# Designing a minibinder against DnaK suppressor protein

The starting design is a helical, 90-residue minibinder that rests against a mostly helical surface of its target, DnaK suppressor protein from Gammaproteobacteria. All structures and binding outcomes here are computed, not measured.

Target sequence: MLTQEQLLAMSEEDYMNDQQLEFFHNLLVNMKQEIREQIETAREEIGKIEYEADELDKASQEEERRLQLRFLDRQTKLLPKIDEALKRIEDGEFGFCEVTGEPITVPRLLARPTATLCAEEKIRQEQQERNYRDN

Starting binder sequence: MSRMEELVEELEKILDELEEAVKSGKEVDEEKLQKFNDLLKEFFQEIKEGSKNLKFFFSPEFLKYMSIYFKLRRGFHEVKAEVKKREKSQ

Modelled complex:
Amino acid sequence: MLTQEQLLAMSEEDYMNDQQLEFFHNLLVNMKQEIREQIETAREEIGKIEYEADELDKASQEEERRLQLRFLDRQTKLLPKIDEALKRIEDGEFGFCEVTGEPITVPRLLARPTATLCAEEKIRQEQQERNYRDN
Amino acid sequence: MSRMEELVEELEKILDELEEAVKSGKEVDEEKLQKFNDLLKEFFQEIKEGSKNLKFFFSPEFLKYMSIYFKLRRGFHEVKAEVKKREKSQ
Repeated sequence: MLTQEQLLAMSEEDYMNDQQLEFFHNLLVNMKQEIREQIETAREEIGKIEYEADELDKASQEEERRLQLRFLDRQTKLLPKIDEALKRIEDGEFGFCEVTGEPITVPRLLARPTATLCAEEKIRQEQQERNYRDN
Repeated sequence: MSRMEELVEELEKILDELEEAVKSGKEVDEEKLQKFNDLLKEFFQEIKEGSKNLKFFFSPEFLKYMSIYFKLRRGFHEVKAEVKKREKSQ
């Protein structure tokens, strides 16, 4: 199994070879397990309110709860993205931009393993979204 | 080092010490329990205050700190539950 340092040192010719795909597969599987545990822990803690919460006023408690539920929502939505990334490995598509076909790059995938766009395409889409934003 | 990073480091250190005391059957330091509780409240307030900035709220850092918060809170509640059990047994 490659280390992250070894992965970053590999040549362009090795891009998404079997060793690199195995690295990202394991990273995604571990990430999925970690996210599941984070969701379980958060649900348990939110559902088992320690009523020492009378140290907080009602407005503060409502903000706290909203923030906690936002966290749960975001983590829950990440799980299908991880599954989609794992499927892209299976289908031979992982590591390549779904729009341009260009490499997403190892450093970008290390930071965001669920990324499906290269940096150029991501920037282009953000500029288009900014142009169409309702405000 | 950000205040959130400082709090995580201190909270993890104190929780490790509390958990080791529980695991080894030693008396749990009540001053450390109170300090942990105070720092944990401060940590959540830092996350809450930071989340008013939408850039932070939608960042991976928000998710990281919230997951750490819940993990720390769970660990603390487990230590408190064990302390209460020992007080009843005495």

The binder's fourth helix sets hydrophobic side chains around target Phe71 and basic ones beside target Glu44 and Glu45. Its second and third helices meet the target between Ser60 and Arg74. Each variant carries substitutions in the binder and is compared with the reference, the best design so far, initially the starting design.

1. What happens with leucine in place of Phe70 and tyrosine in place of Arg73? Phe70 nestles among target Ala42, Glu45, Ile46, Gln68 and Phe71, while Arg73 forms a salt bridge with target Glu45. Predicted binding is greatly reduced. No reliable pose emerges, possibly because a large ring and a charge pair disappear together.

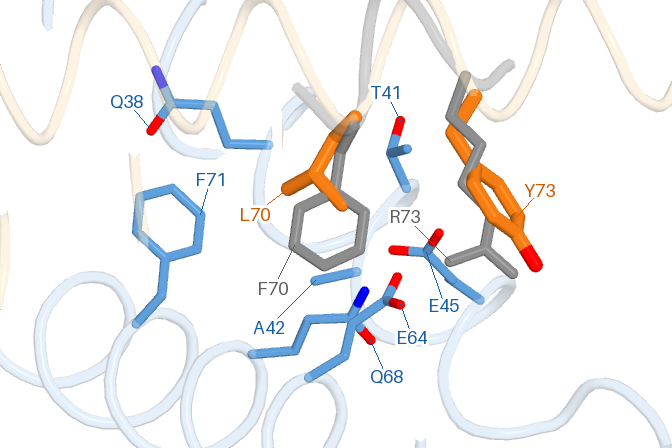
Leucine in place of Phe70 and tyrosine in place of Arg73 near target Glu45 and Phe71, with old side chains gray, new ones orange and target residues blue. These views use one predicted model apiece and draw its polar contacts as dashes; the description keeps to bonds found in a majority of the models.

2. How does the binder fare with alanine in place of Ser67, tyrosine in place of Phe70 and glutamate in place of Arg74? Ser67 and Phe70 both touch target Phe71, and Arg74 hydrogen-bonds to target Thr41 and pairs with target Glu44. Predicted binding is sharply reduced. The complex is uncertain, but target Glu44 and Glu45 may repel the new glutamate.

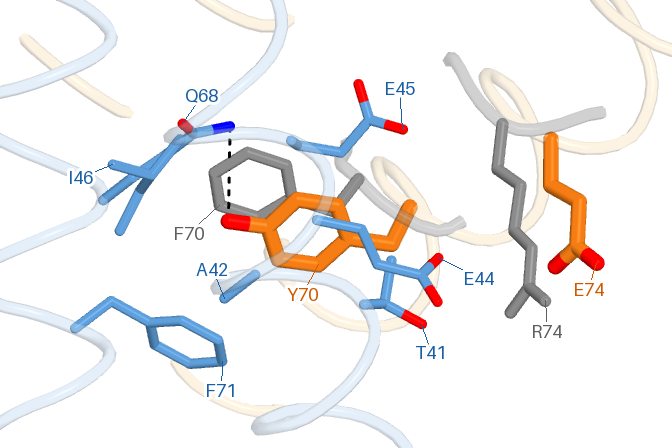
Tyrosine in place of Phe70 and glutamate in place of Arg74, with target Glu44, Glu45 and Phe71.

3. What about aspartate in place of Lys48 and arginine in place of His77? Lys48 bonds with target Ser60 and Glu63, and His77 with target Glu45. The result is much reduced predicted binding. The new contacts are unclear, though aspartate would plausibly turn the salt bridge with target Glu63 into a repulsion.

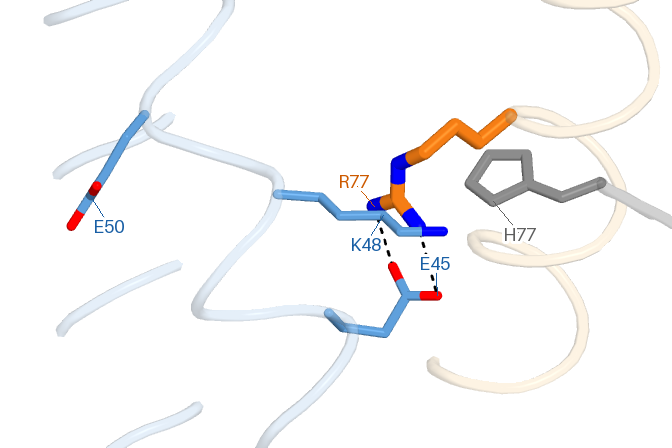
Arginine in place of His77, with target Glu45, Lys48 and Glu50.

4. What follows from histidine in place of Lys48 and tyrosine in place of Arg73? The original residues pair with target Glu63 and Glu45, respectively. Predicted binding is strongly reduced. The binder cannot be placed reliably, perhaps because two largely neutral side chains serve these acidic partners poorly.

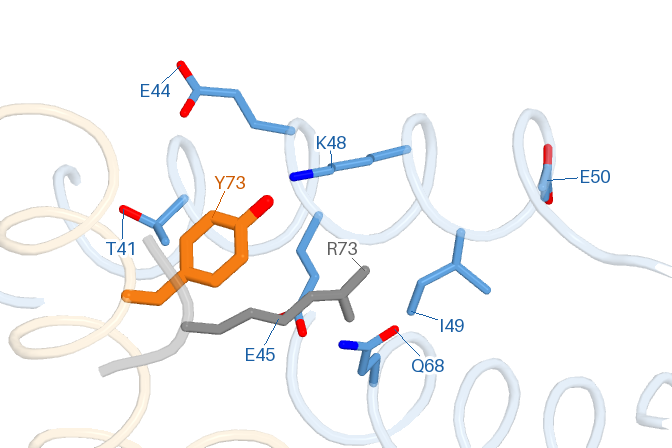
Tyrosine in place of Arg73, with target Glu45, Lys48 and Ile49.

5. What is the effect of glutamine in place of Phe44, tyrosine in place of Phe57 and isoleucine in place of Phe62? All three rings lie against target Leu67. This variant has far lower predicted binding. Its pose is unresolved; thinner hydrophobic cover over that leucine is a possible cause.

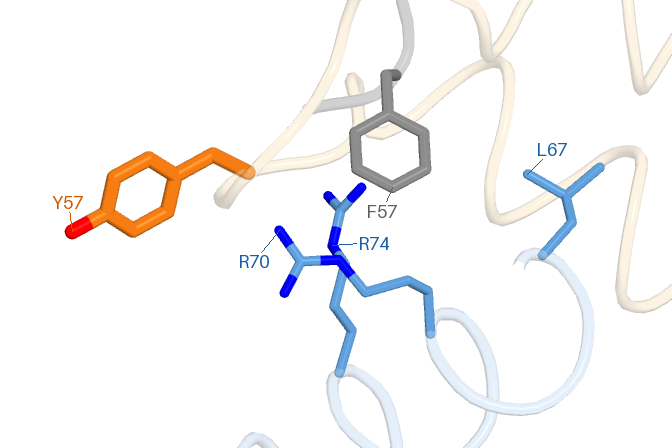
Tyrosine in place of Phe57, overlaid on the reference pose with target Leu67, Arg70 and Arg74.

5. 

6. How do valine in place of Phe70 and glutamate in place of Arg74 compare with the reference? Phe70 spans target Ala42, Ile46 and Phe71, and Arg74 pairs with target Glu44. Predicted binding is greatly reduced. No dependable structure results, but valine is probably too short for the space, and glutamate would face like charges.

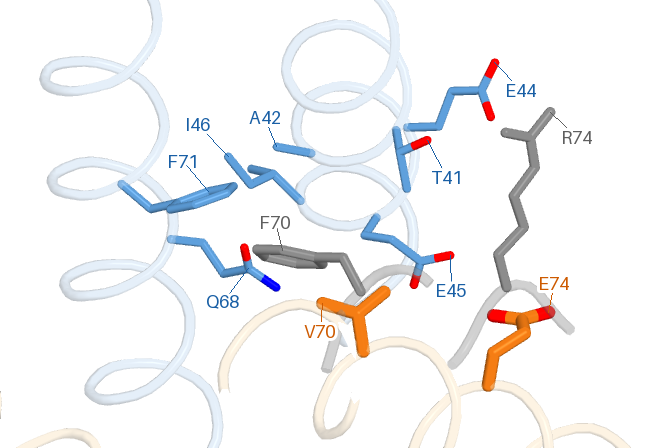
Valine in place of Phe70 and glutamate in place of Arg74, with target Glu44, Ile46 and Phe71.

7. What comes of leucine in place of Phe62 and tyrosine in place of Arg74? Phe62 touches target Leu67 and Phe71, while Arg74 meets target Thr41, Glu44 and Glu45. The pair reduces predicted binding severely. The arrangement is uncertain, and either the missing ring or the missing positive charge could be responsible.

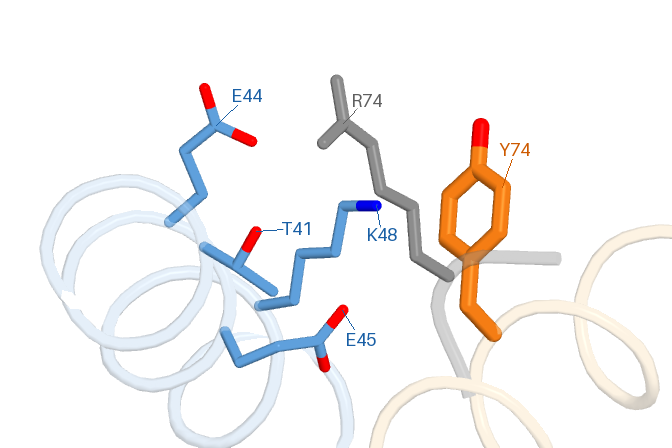
Tyrosine in place of Arg74, with target Thr41, Glu44 and Glu45.

8. Does anything change with glutamate in place of Gln45 and tyrosine in place of Phe70? Gln45 has no lasting target contact, whereas Phe70 sits between target Ile46 and Phe71, among others. Predicted binding is much reduced. With no trustworthy pose, one can only suspect that tyrosine's hydroxyl fits badly or that the added negative charge is unwelcome.

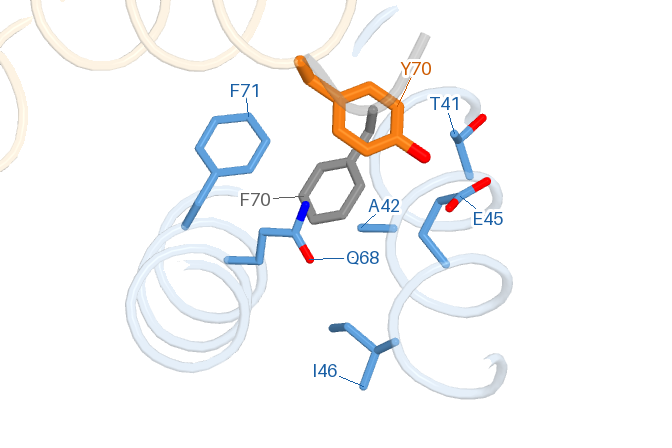
Tyrosine in place of Phe70, with target Ala42, Ile46 and Phe71.

9. What results from tyrosine in place of Phe44, glutamate in place of Leu63 and methionine in place of Phe70? Phe44 rests on target Glu64 and Leu67, and the other two flank target Phe71. Predicted binding is reduced. Tyr44 adds hydrogen bonds to the target backbone, and the new glutamate bonds with target Gln38, Arg74 and Gln75. Met70, however, keeps only target Ala42 and Phe71, so lost packing may outweigh the polar gains.

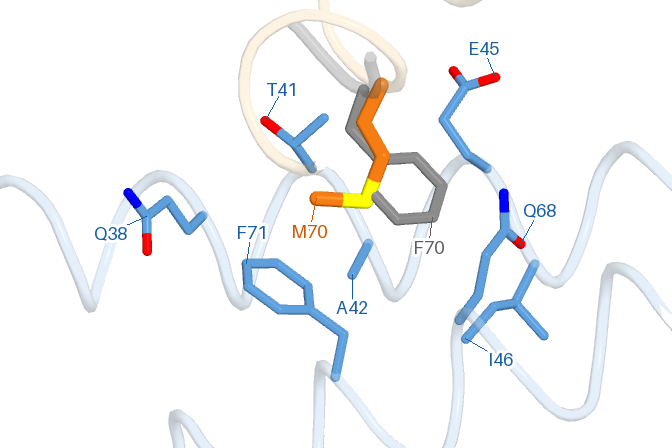
Methionine in place of Phe70, with target Ala42, Ile46, Gln68 and Phe71.

10. What about glutamate in place of Lys71, glutamate in place of Arg73 and histidine in place of Arg74? Lys71 only grazes target Thr41, while the arginines pair with target Glu45 and Glu44. Predicted binding is sharply reduced. The binder finds no clear position, probably because a basic patch facing acidic residues has itself turned acidic.

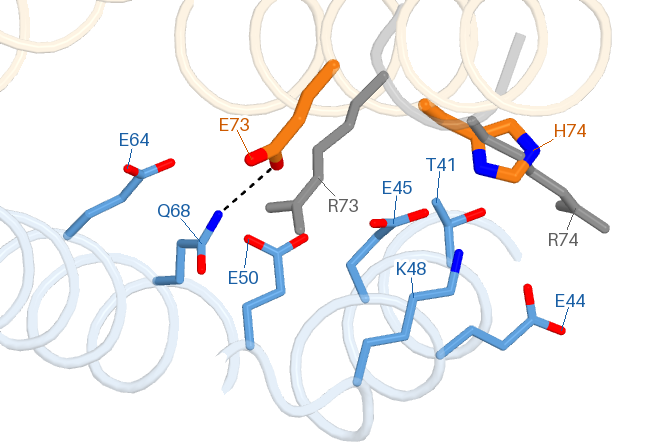
Glutamate in place of Arg73 and histidine in place of Arg74, with target Glu44 and Glu45.

11. How does the design respond to glutamate in place of Asp38 and phenylalanine in place of Met66? Asp38 makes no consistent contact, and Met66 lies against target Leu67, Gln68 and Phe71. Predicted binding is reduced. Phe66 keeps those partners and binder Ser51 gains hydrogen bonds to target Arg70, but binder Phe57, Phe62 and Leu63 lose contacts with target Leu67 or Arg74. The rigid ring may displace its neighbours.

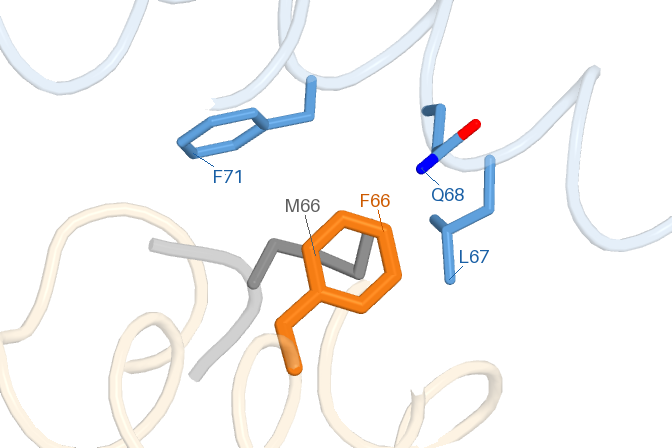
Phenylalanine in place of Met66, with target Leu67, Gln68 and Phe71.

12. What happens with histidine in place of Lys48, methionine in place of Ser51 and tryptophan in place of Leu63? Lys48 pairs with target Glu63, Ser51 brushes target Leu67, and Leu63 touches target Phe71, Arg74 and Gln75. A large reduction in predicted binding follows. The pose is unreliable, leaving lost charge and added bulk as possible explanations.

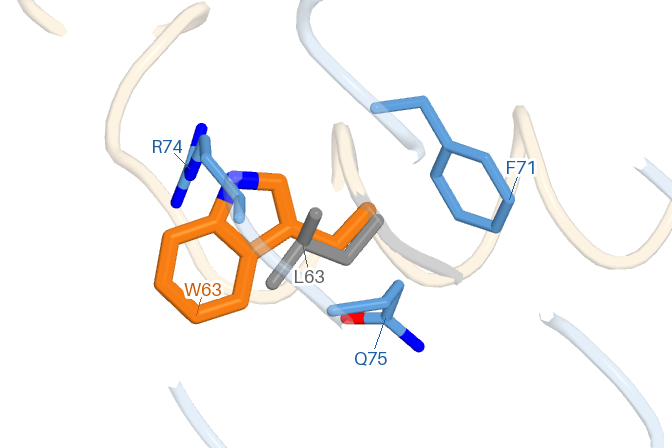
Tryptophan in place of Leu63, overlaid on the reference pose with target Phe71, Arg74 and Gln75.

13. What comes of lysine in place of Arg74 and tyrosine in place of Phe76? Arg74 meets target Thr41, Glu44 and Glu45, while Phe76 has no regular partner on the target. Predicted binding is improved, and this variant becomes the reference. Lys74 keeps the packing and salt bridge but drops the hydrogen bond to target Thr41. Tyr76 still lacks a partner, and binder His77 gains a hydrogen bond to target Lys48. That bond may help, though the contacts do not reveal which substitution matters.

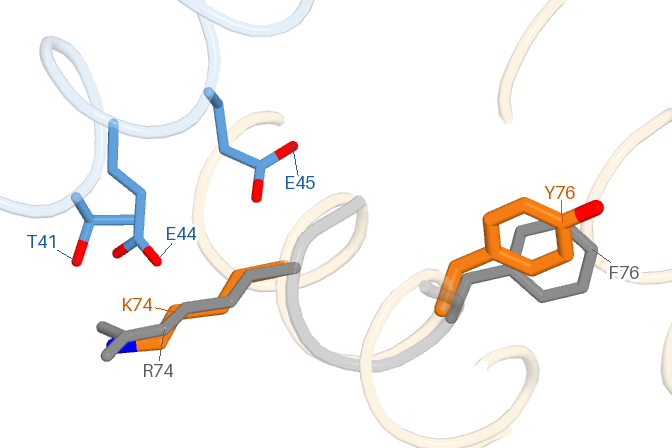
Lysine in place of Arg74 and tyrosine in place of Phe76, with target Thr41, Glu44 and Glu45.

14. How does this reference fare with tyrosine in place of Phe58, isoleucine in place of Met66 and leucine in place of Phe70? Phe58's backbone bonds to target Arg74, and the others press against target Gln68 and Phe71. Predicted binding is greatly reduced. No convincing complex forms; the branched side chains may fit poorly around target Phe71.

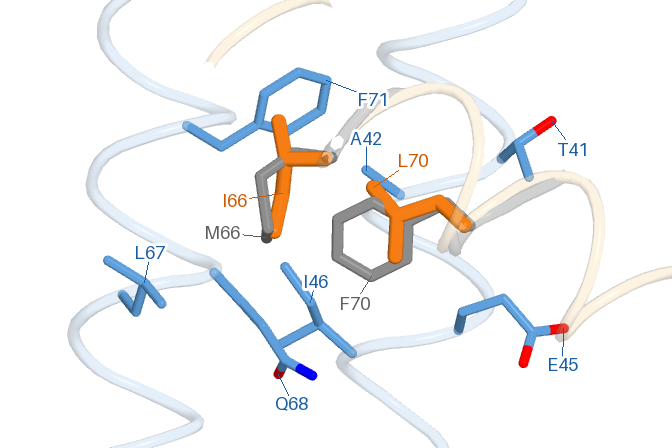
Leucine in place of Phe70 and isoleucine in place of Met66, overlaid on the reference pose with target Gln68 and Phe71.

15. What follows from glutamine in place of Phe44 and tyrosine in place of both Ile47 and Phe58? Phe44 covers target Glu64, Leu67 and Gln68, Ile47 has no persistent contact, and Phe58 bonds through its backbone to target Arg74. Predicted binding is strongly reduced. The new contacts are uncertain, but losing Phe44's ring, as in variant 5, may contribute.

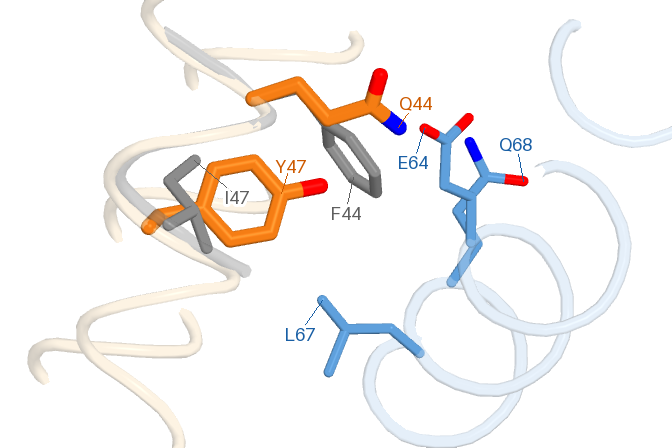
Glutamine in place of Phe44 and tyrosine in place of Ile47, overlaid on the reference pose with target Glu64, Leu67 and Gln68.

16. What is the effect of glutamate in place of Phe57, aspartate in place of Phe58 and alanine in place of Ser67? Phe57 lies on target Leu67 and Arg70, both phenylalanines make backbone bonds to target Arg74, and Ser67 touches target Gln38 and Phe71. Predicted binding is improved, and all three substitutions are kept. Glu57 forms salt bridges with target Arg66 and Arg70, and Asp58 with target Arg70. The backbone bonds persist, and Ala67 retains serine's partners. Matching the target's basic patch is the likeliest reason, though no substitution is tested alone.

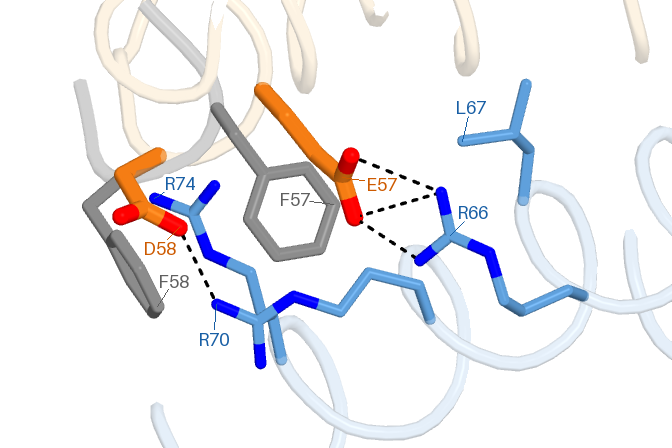
Glutamate in place of Phe57 and aspartate in place of Phe58, with target Arg66, Leu67, Arg70 and Arg74.

The best design is variant 16, which carries Glu57, Asp58, Ala67, Lys74 and Tyr76. Its modelled interface is confident, and its predicted binding is greatly improved over the start.

Final binder sequence: MSRMEELVEELEKILDELEEAVKSGKEVDEEKLQKFNDLLKEFFQEIKEGSKNLKFEDSPEFLKYMAIYFKLRKGYHEVKAEVKKREKSQ

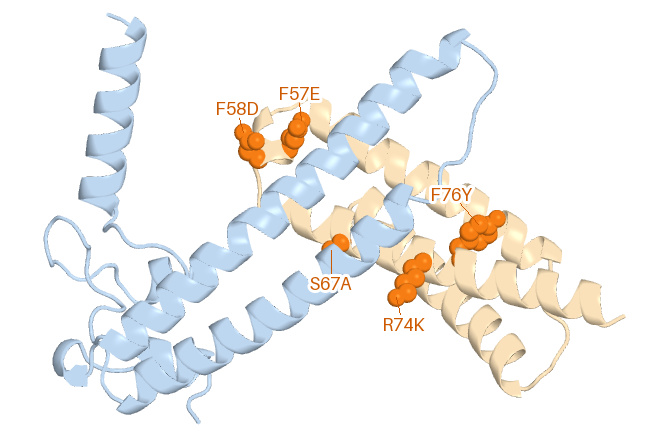
The final complex, with the target pale blue, the binder pale orange and side chains that differ from the start as orange spheres.

What does this target want from a binder? The predictions favor a hydrophobic centre bordered by complementary charges. Binder Phe44, Phe62, Leu63, Met66 and Phe70 supply the packing, much of it around target Phe71. Positive side chains at binder positions 48, 73 and 74 suit the target's glutamates, with His77 adding a hydrogen bond, while negative ones at 57 and 58 suit target Arg66 and Arg70. A small residue fits at binder position 67.

Because the substitutions come in groups, advice on single positions remains an inference. Within that limit, the predictions argue against replacing binder Phe70, removing the rings at 44 or 62, adding bulk at 63 or 66, or giving up the positive charge at 48, 73 or 74.